Student: The target is a beta-1,4-galactosyltransferase from unclassified Candidatus Omnitrophota: MIFITVGGGPFYGFNRLIEEIDRIAPALKEDVVVQKGCSTYEPKNLTSFRFLSFNTSVSYFKKANVVVGHAGAGTILLSRMLNKPFVAVPRSHEKKEIFDAHQLETAKRIESKEMVEVVYDIADTENAIRKSLLKINKTWPPSEGRQAAVKTIRNFLKKEKENK

The starting minibinder is: MFKERLEYILKALESDDDDDEQAAEELLNIFQEAKTDKKARKLFKKLYREVDFDDKLEIFEIILKKHEDGDDNEFVVDALDEIVLV

Modelled complex:
Amino acid sequence: MIFITVGGGPFYGFNRLIEEIDRIAPALKEDVVVQKGCSTYEPKNLTSFRFLSFNTSVSYFKKANVVVGHAGAGTILLSRMLNKPFVAVPRSHEKKEIFDAHQLETAKRIESKEMVEVVYDIADTENAIRKSLLKINKTWPPSEGRQAAVKTIRNFLKKEKENK
Amino acid sequence: MFKERLEYILKALESDDDDDEQAAEELLNIFQEAKTDKKARKLFKKLYREVDFDDKLEIFEIILKKHEDGDDNEFVVDALDEIVLV
């Protein structure tokens, strides 16, 4: 199974991704499930849902061989925690798919990660999925843990004191 | 108040005790307040913007591991996607 998610937000659709997934789905020889949110495109070749509860979304992540999604930090974190290969398709501010360009910045930060394939051109989506299917038995590297979190909070608090 | 809560979280995370659950709960409370409180939201956005991306994942993984299921994790995931805080 391949799980596609555009996130839970109520304001922005991601038709560009949903349309491409619908077009390539017959060739993938995998069950394709899409959580499409506010996207208006009605797919013809796959199972789709608008919104899913968190627990239902986690169950689809767990069943998936590959997760394809927008480049949202929460979606990336779930893929890492559940040890799934991830295909990141950043929402474009220029195409009015998001309120700013932060997903493009996120995609650039994660593209070096072995478990991630980034799709900048939507036409490359099928190839990115096929590359990720070869990674089903691989694992994300271990997290750096709470010491990284401690360092981050300490540095933030130090900056706040200095800005008086 | 917000800075004091972050200092509390820091002390809990620096401890060898079983304080990780308390830190996770306080972080979740801060995120819940940012949902409705304009001051809390501005401070949360500042913290979020100044933290490196990989460090965000480490901080929020602490929360999600303590609350693997439920509506609280939905809010954290949505906040990380910056959808709820827009």

Tutor: Every structure and outcome here is computed; none is measured.

Student: Would K3E+L64F+D72L+N73Q tighten or loosen the binder's grip?

Tutor: Neither, likely. The starting design has no reliable pose. Here Glu3 pairs with target Lys164 but sits near the like-charged Glu160. Phe64 meets target Leu77, Leu78 and Met81, Gln73 meets target Phe54, and Leu72 finds no steady partner. The start remains the baseline.

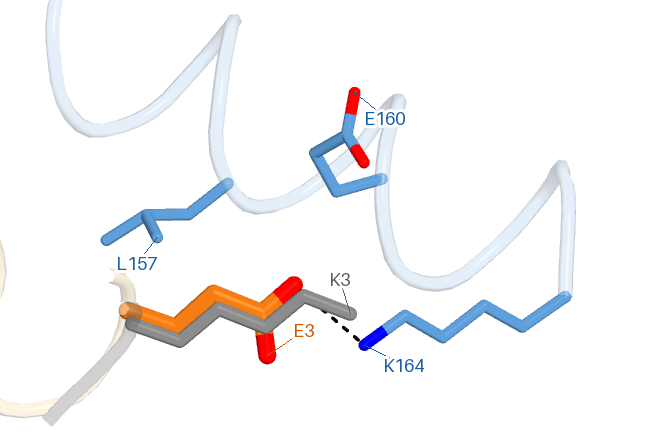
K3E beside target Leu157, Glu160 and Lys164, with old side chains gray, new ones orange and target residues blue. Only one of the repeated predictions is pictured each time, with dashes for its possible hydrogen bonds; a bond that most other predictions lack is treated as absent in the text.

Student: What's the likely effect of L64Y?

Tutor: Likely no real change. The loop tyrosine rests on target Leu78 and Met81, but that isn't enough to replace the baseline.

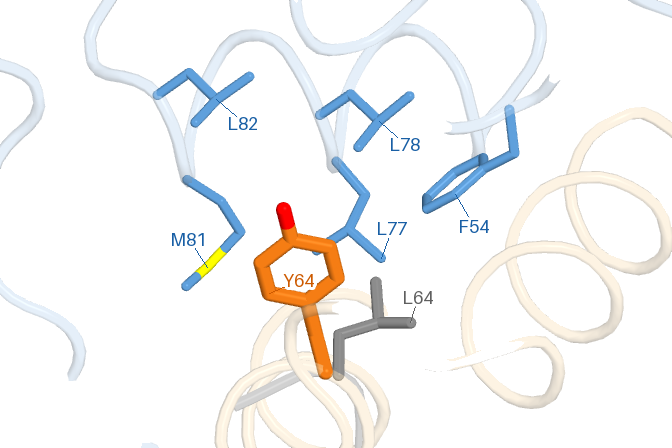
L64Y with target Leu77, Leu78 and Met81.

Student: How does L80E change binding?

Tutor: It's predicted to erode it. Helix 5 trades a hydrophobic side chain for a charge, but neither version docks convincingly, so contacts can't say why.

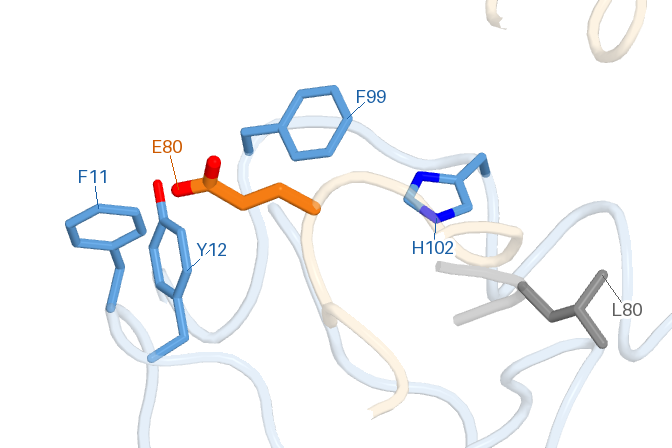
L80E with target Phe11, Tyr12, Phe99 and His102.

Student: Does L6I+E14W improve, impair or maintain binding?

Tutor: Likely maintains. Both swaps lie in helix 1, and the pose stays uncertain. Neither is kept.

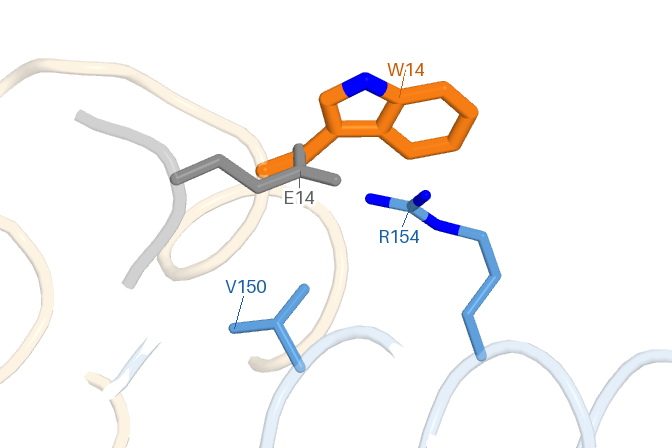
E14W with target Val150 and Arg154.

Student: Would L43F+I59T tighten or loosen the grip?

Tutor: Tighten it, in the prediction, and a defined pose appears. Phe43 in helix 3 lies against target Phe156. Thr59 in helix 4 hydrogen-bonds to target Thr152 and the backbone of Ala148 and Ala149, which isoleucine's side chain couldn't do. Either swap may be responsible, and both enter the baseline.

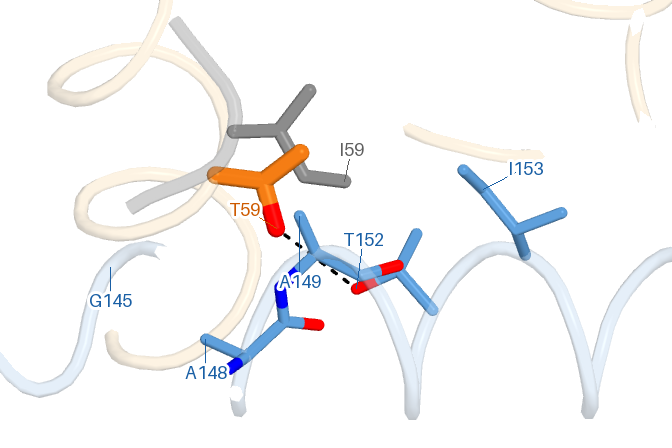
I59T with target Ala148, Ala149 and Thr152.

Student: What's the likely effect of E14F+L64S in this round?

Tutor: Likely a large loss, with no dependable pose left. Glu14 forms a salt bridge with target Arg154, and Leu64 covers target Leu77 and Met81. Phenylalanine lacks the charge and serine the hydrophobic bulk, so either could be to blame.

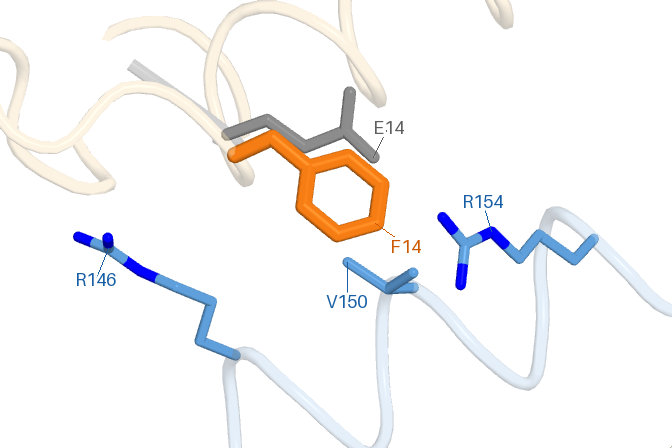
E14F with target Arg146, Val150 and Arg154.

Student: How does D55H+L57V change binding?

Tutor: It's expected to erode it severely, and the pose becomes uncertain. In helix 4, Asp55 pairs with target Lys151, while Leu57 only grazes target Ala73 and Leu77. Losing the charge may hurt, though valine also suits helices less well than leucine.

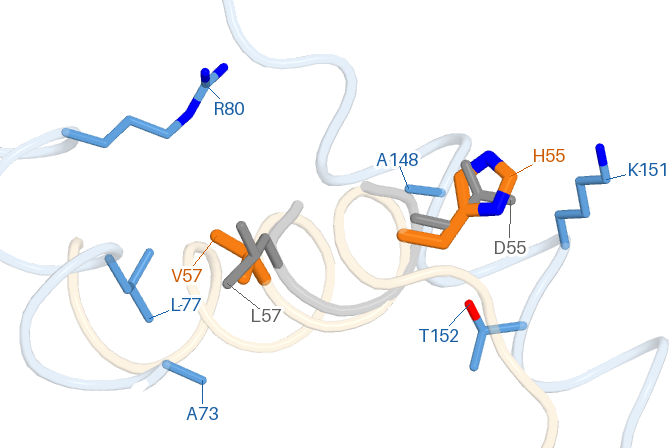
D55H+L57V with target Ala73, Leu77 and Lys151.

Student: Does E58D improve, impair or maintain binding?

Tutor: Likely improves. The shorter acid keeps the salt bridge to target Arg80 and adds hydrogen bonds to Ser143 and the Glu144 backbone. It seems to fit this loop more closely, although binder Thr59 gives up its bonds to the target backbone. Asp58 joins the baseline.

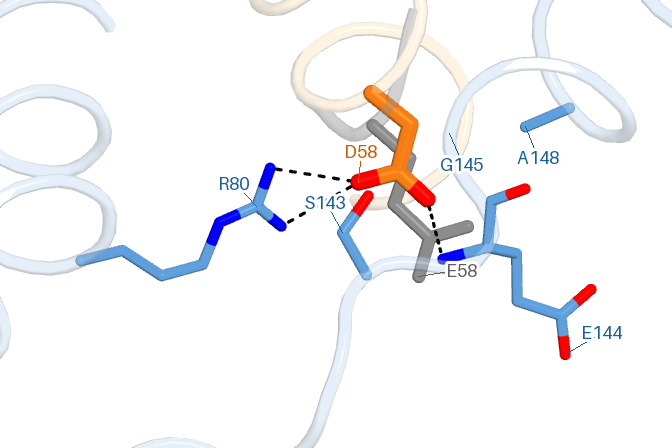
E58D with target Arg80, Ser143 and Glu144.

Student: Would L6W+L13D+K42E+T59M tighten or loosen the grip?

Tutor: Likely loosen it, and the pose shifts. Leu6 sits on target Ile153, Phe156 and Leu157, whereas Trp6 moves toward Glu160 and Lys161. Asp13 abandons leucine's contacts with target Arg146, Ala149 and Val150. Met59 loses the hydrogen bond to target Thr152, and Glu42 loses lysine's faint contacts. Poorer hydrophobic packing is one plausible cause.

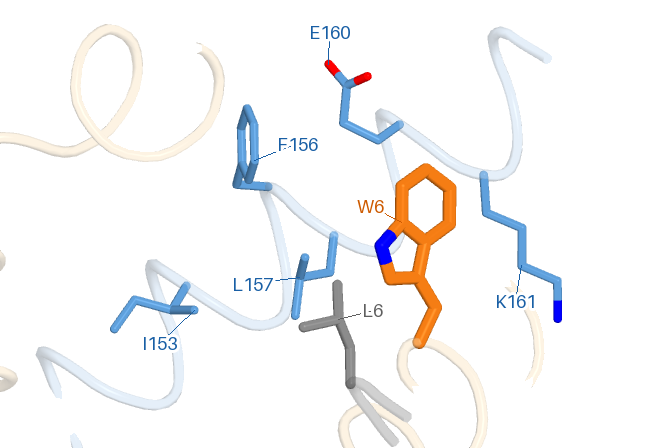
L6W with target Ile153, Phe156, Leu157, Glu160 and Lys161.

Student: What's the likely effect of Q32K+I83V?

Tutor: Likely a large gain, which the contacts don't readily explain. Position 32 in helix 2 has no steady partner either way. Ile83 touches target Gly9 and His70, while Val83 merely brushes Phe99. A smaller side chain might let helix 5 settle better. Both swaps are kept.

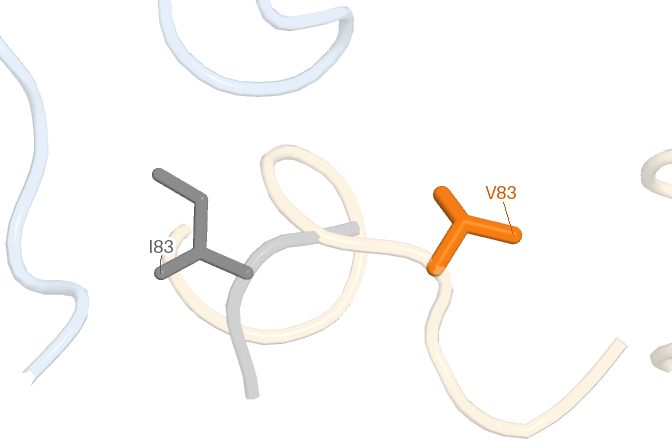
I83V, with no target residue close enough to draw.

Student: How does K3L+K46F+I62L+L64Y change binding?

Tutor: It's predicted to boost it. Lys46 touches only target Phe156, but Phe46 also spreads over Thr152, Asn155 and Lys159. Leu3 adds target Glu160 to its Leu157 contact. Position 62 moves from target Arg146 to Gly145, and position 64 from Leu77 to Leu78, keeping Met81. Broader packing along the target helix may help, though the credit can't be divided. This becomes the baseline.

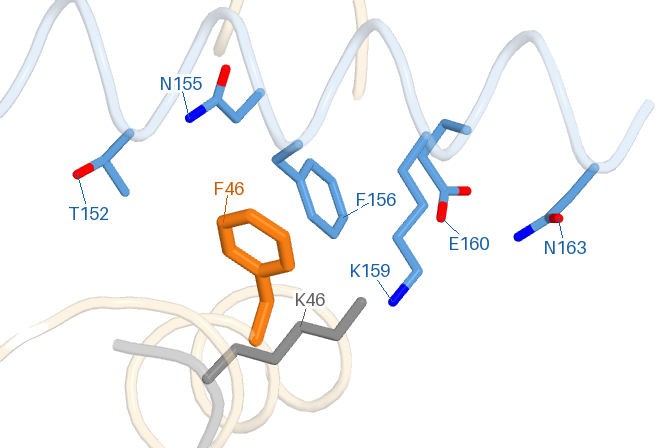
K46F with target Thr152, Asn155, Phe156 and Lys159.

Student: Does L13S+L57W+E61P+N73V improve, impair or maintain binding?

Tutor: Likely impairs it badly, leaving no credible pose. Glu61 bonds to target Arg80 and Ser143; proline can't, and may distort helix 4. Trp57 could crowd target Leu77, and Ser13 offers less than leucine to target Val150. Val73 replaces an asparagine resting on target Phe54. No single cause stands isolated.

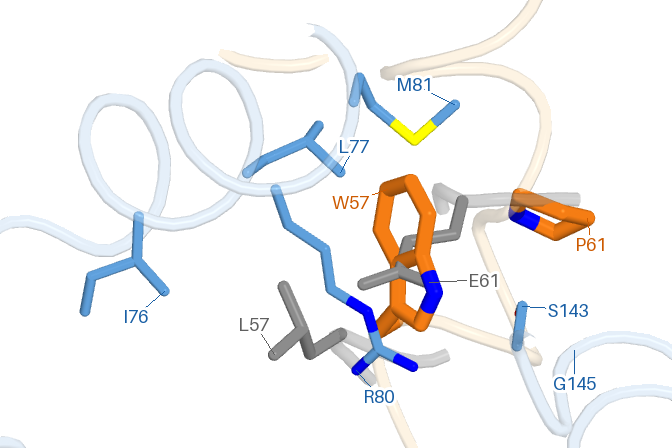
E61P+L57W with target Leu77, Arg80, Met81 and Ser143.

Student: Would I9V+E74R tighten or loosen the grip?

Tutor: Neither, likely. Val9 still reaches target Ile153, and position 74 still leans on target Phe54 despite the reversed charge. The baseline stands.

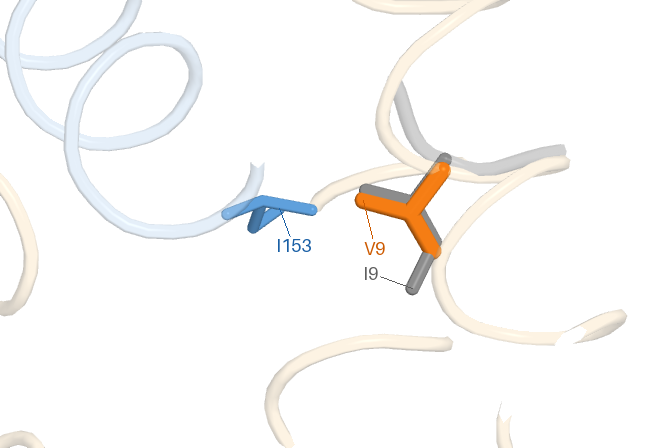
I9V with target Ile153.

Student: What's the likely effect of L3F+E14I+F60H+E74L?

Tutor: Likely a large loss. Phe3 adds target Phe156, Leu74 stays on target Phe54, and position 60 skims target Leu77 either way. But Ile14, while still touching target Val150, forfeits the Arg154 salt bridge, and binder Phe46 and Leu47 leave target Thr152. That bridge also disappears with E14F, making it a suspect, though neither round isolates it.

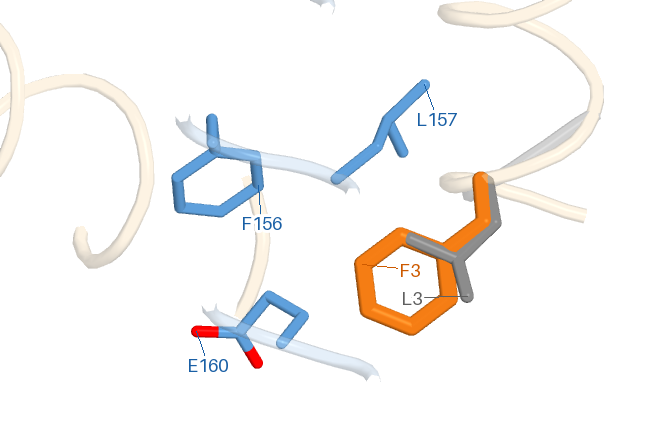
L3F with target Phe156, Leu157 and Glu160.

Student: How does S15G+D20V+E74Q+V86N change binding?

Tutor: It likely leaves binding as is. Gly15 and Val20 give up a backbone hydrogen bond and a salt bridge to target Arg146, Asn86 leaves target Gly72, and Gln74 stays on target Phe54. Those lost contacts appear dispensable, but the swaps aren't kept.

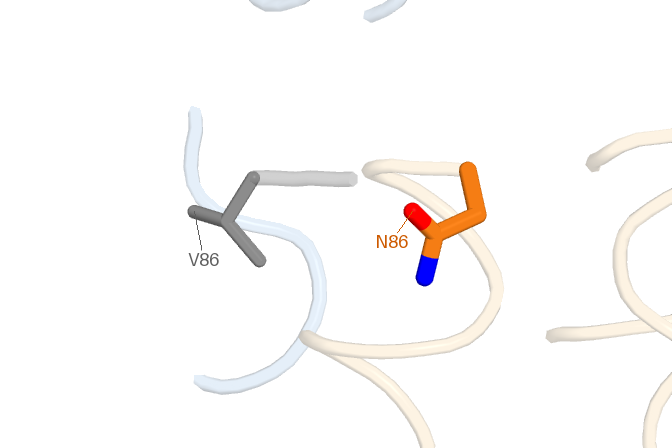
V86N, with no target residue near enough to show.

Student: Does K42N+F53N improve, impair or maintain binding?

Tutor: Likely impairs. Asn42 loses lysine's salt bridge to target Glu160 and hardly reaches Phe156. Phe53 spans target Thr106, Arg109 and Ile110, while Asn53 retains only Arg109. Asparagine seems too short for either job, and the baseline stays.

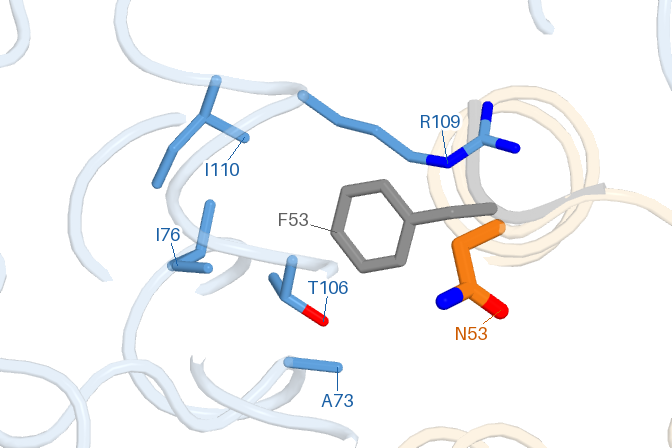
F53N with target Thr106, Arg109 and Ile110.

Student: Which design comes out best?

Tutor: The one carrying K3L+Q32K+L43F+K46F+E58D+I59T+I62L+L64Y+I83V. It has a confident modelled interface and is predicted to bind far better than the start: MFLERLEYILKALESDDDDDEQAAEELLNIFKEAKTDKKARKFFKFLYREVDFDDKLDTFELIYKKHEDGDDNEFVVDALDEVVLV

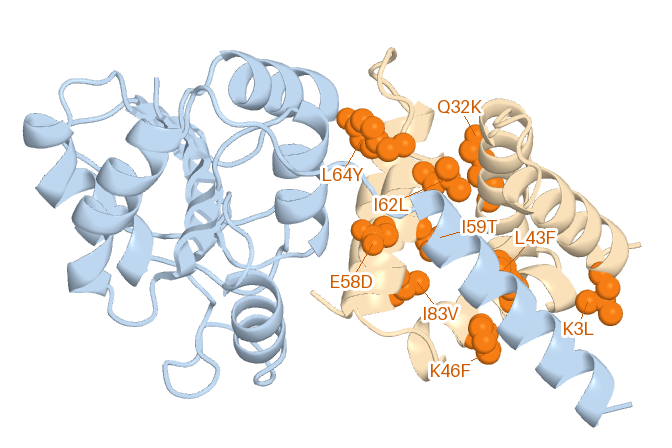
The final complex, with the target pale blue, the binder pale orange and side chains changed from the start as orange spheres.

Student: So what does this target want?

Tutor: The predictions favor hydrophobic cover for the target helix bearing Val150, Ile153, Phe156 and Leu157, supplied by binder Leu3, Leu6, Leu10, Leu13, Phe43 and Phe46, with small Thr59 against target Ala149. Binder Leu57, Tyr64, Val77 and Leu80 cover the target's Leu77, Leu78 and Met81 patch, and Phe53 covers target Ile110.

They also favor complementary charges: binder Glu14 to target Arg154, Asp55 to Lys151, Lys42 to Glu160, and Asp58 and Glu61 to Arg80. Only the preference for aspartate at 58 rests on an isolated gain. Binder positions 9 and 74 look tolerant.

The models argue against removing those charges, making the hydrophobic anchors small and polar, or putting proline into helix 4, though most of these warnings come from combined swaps.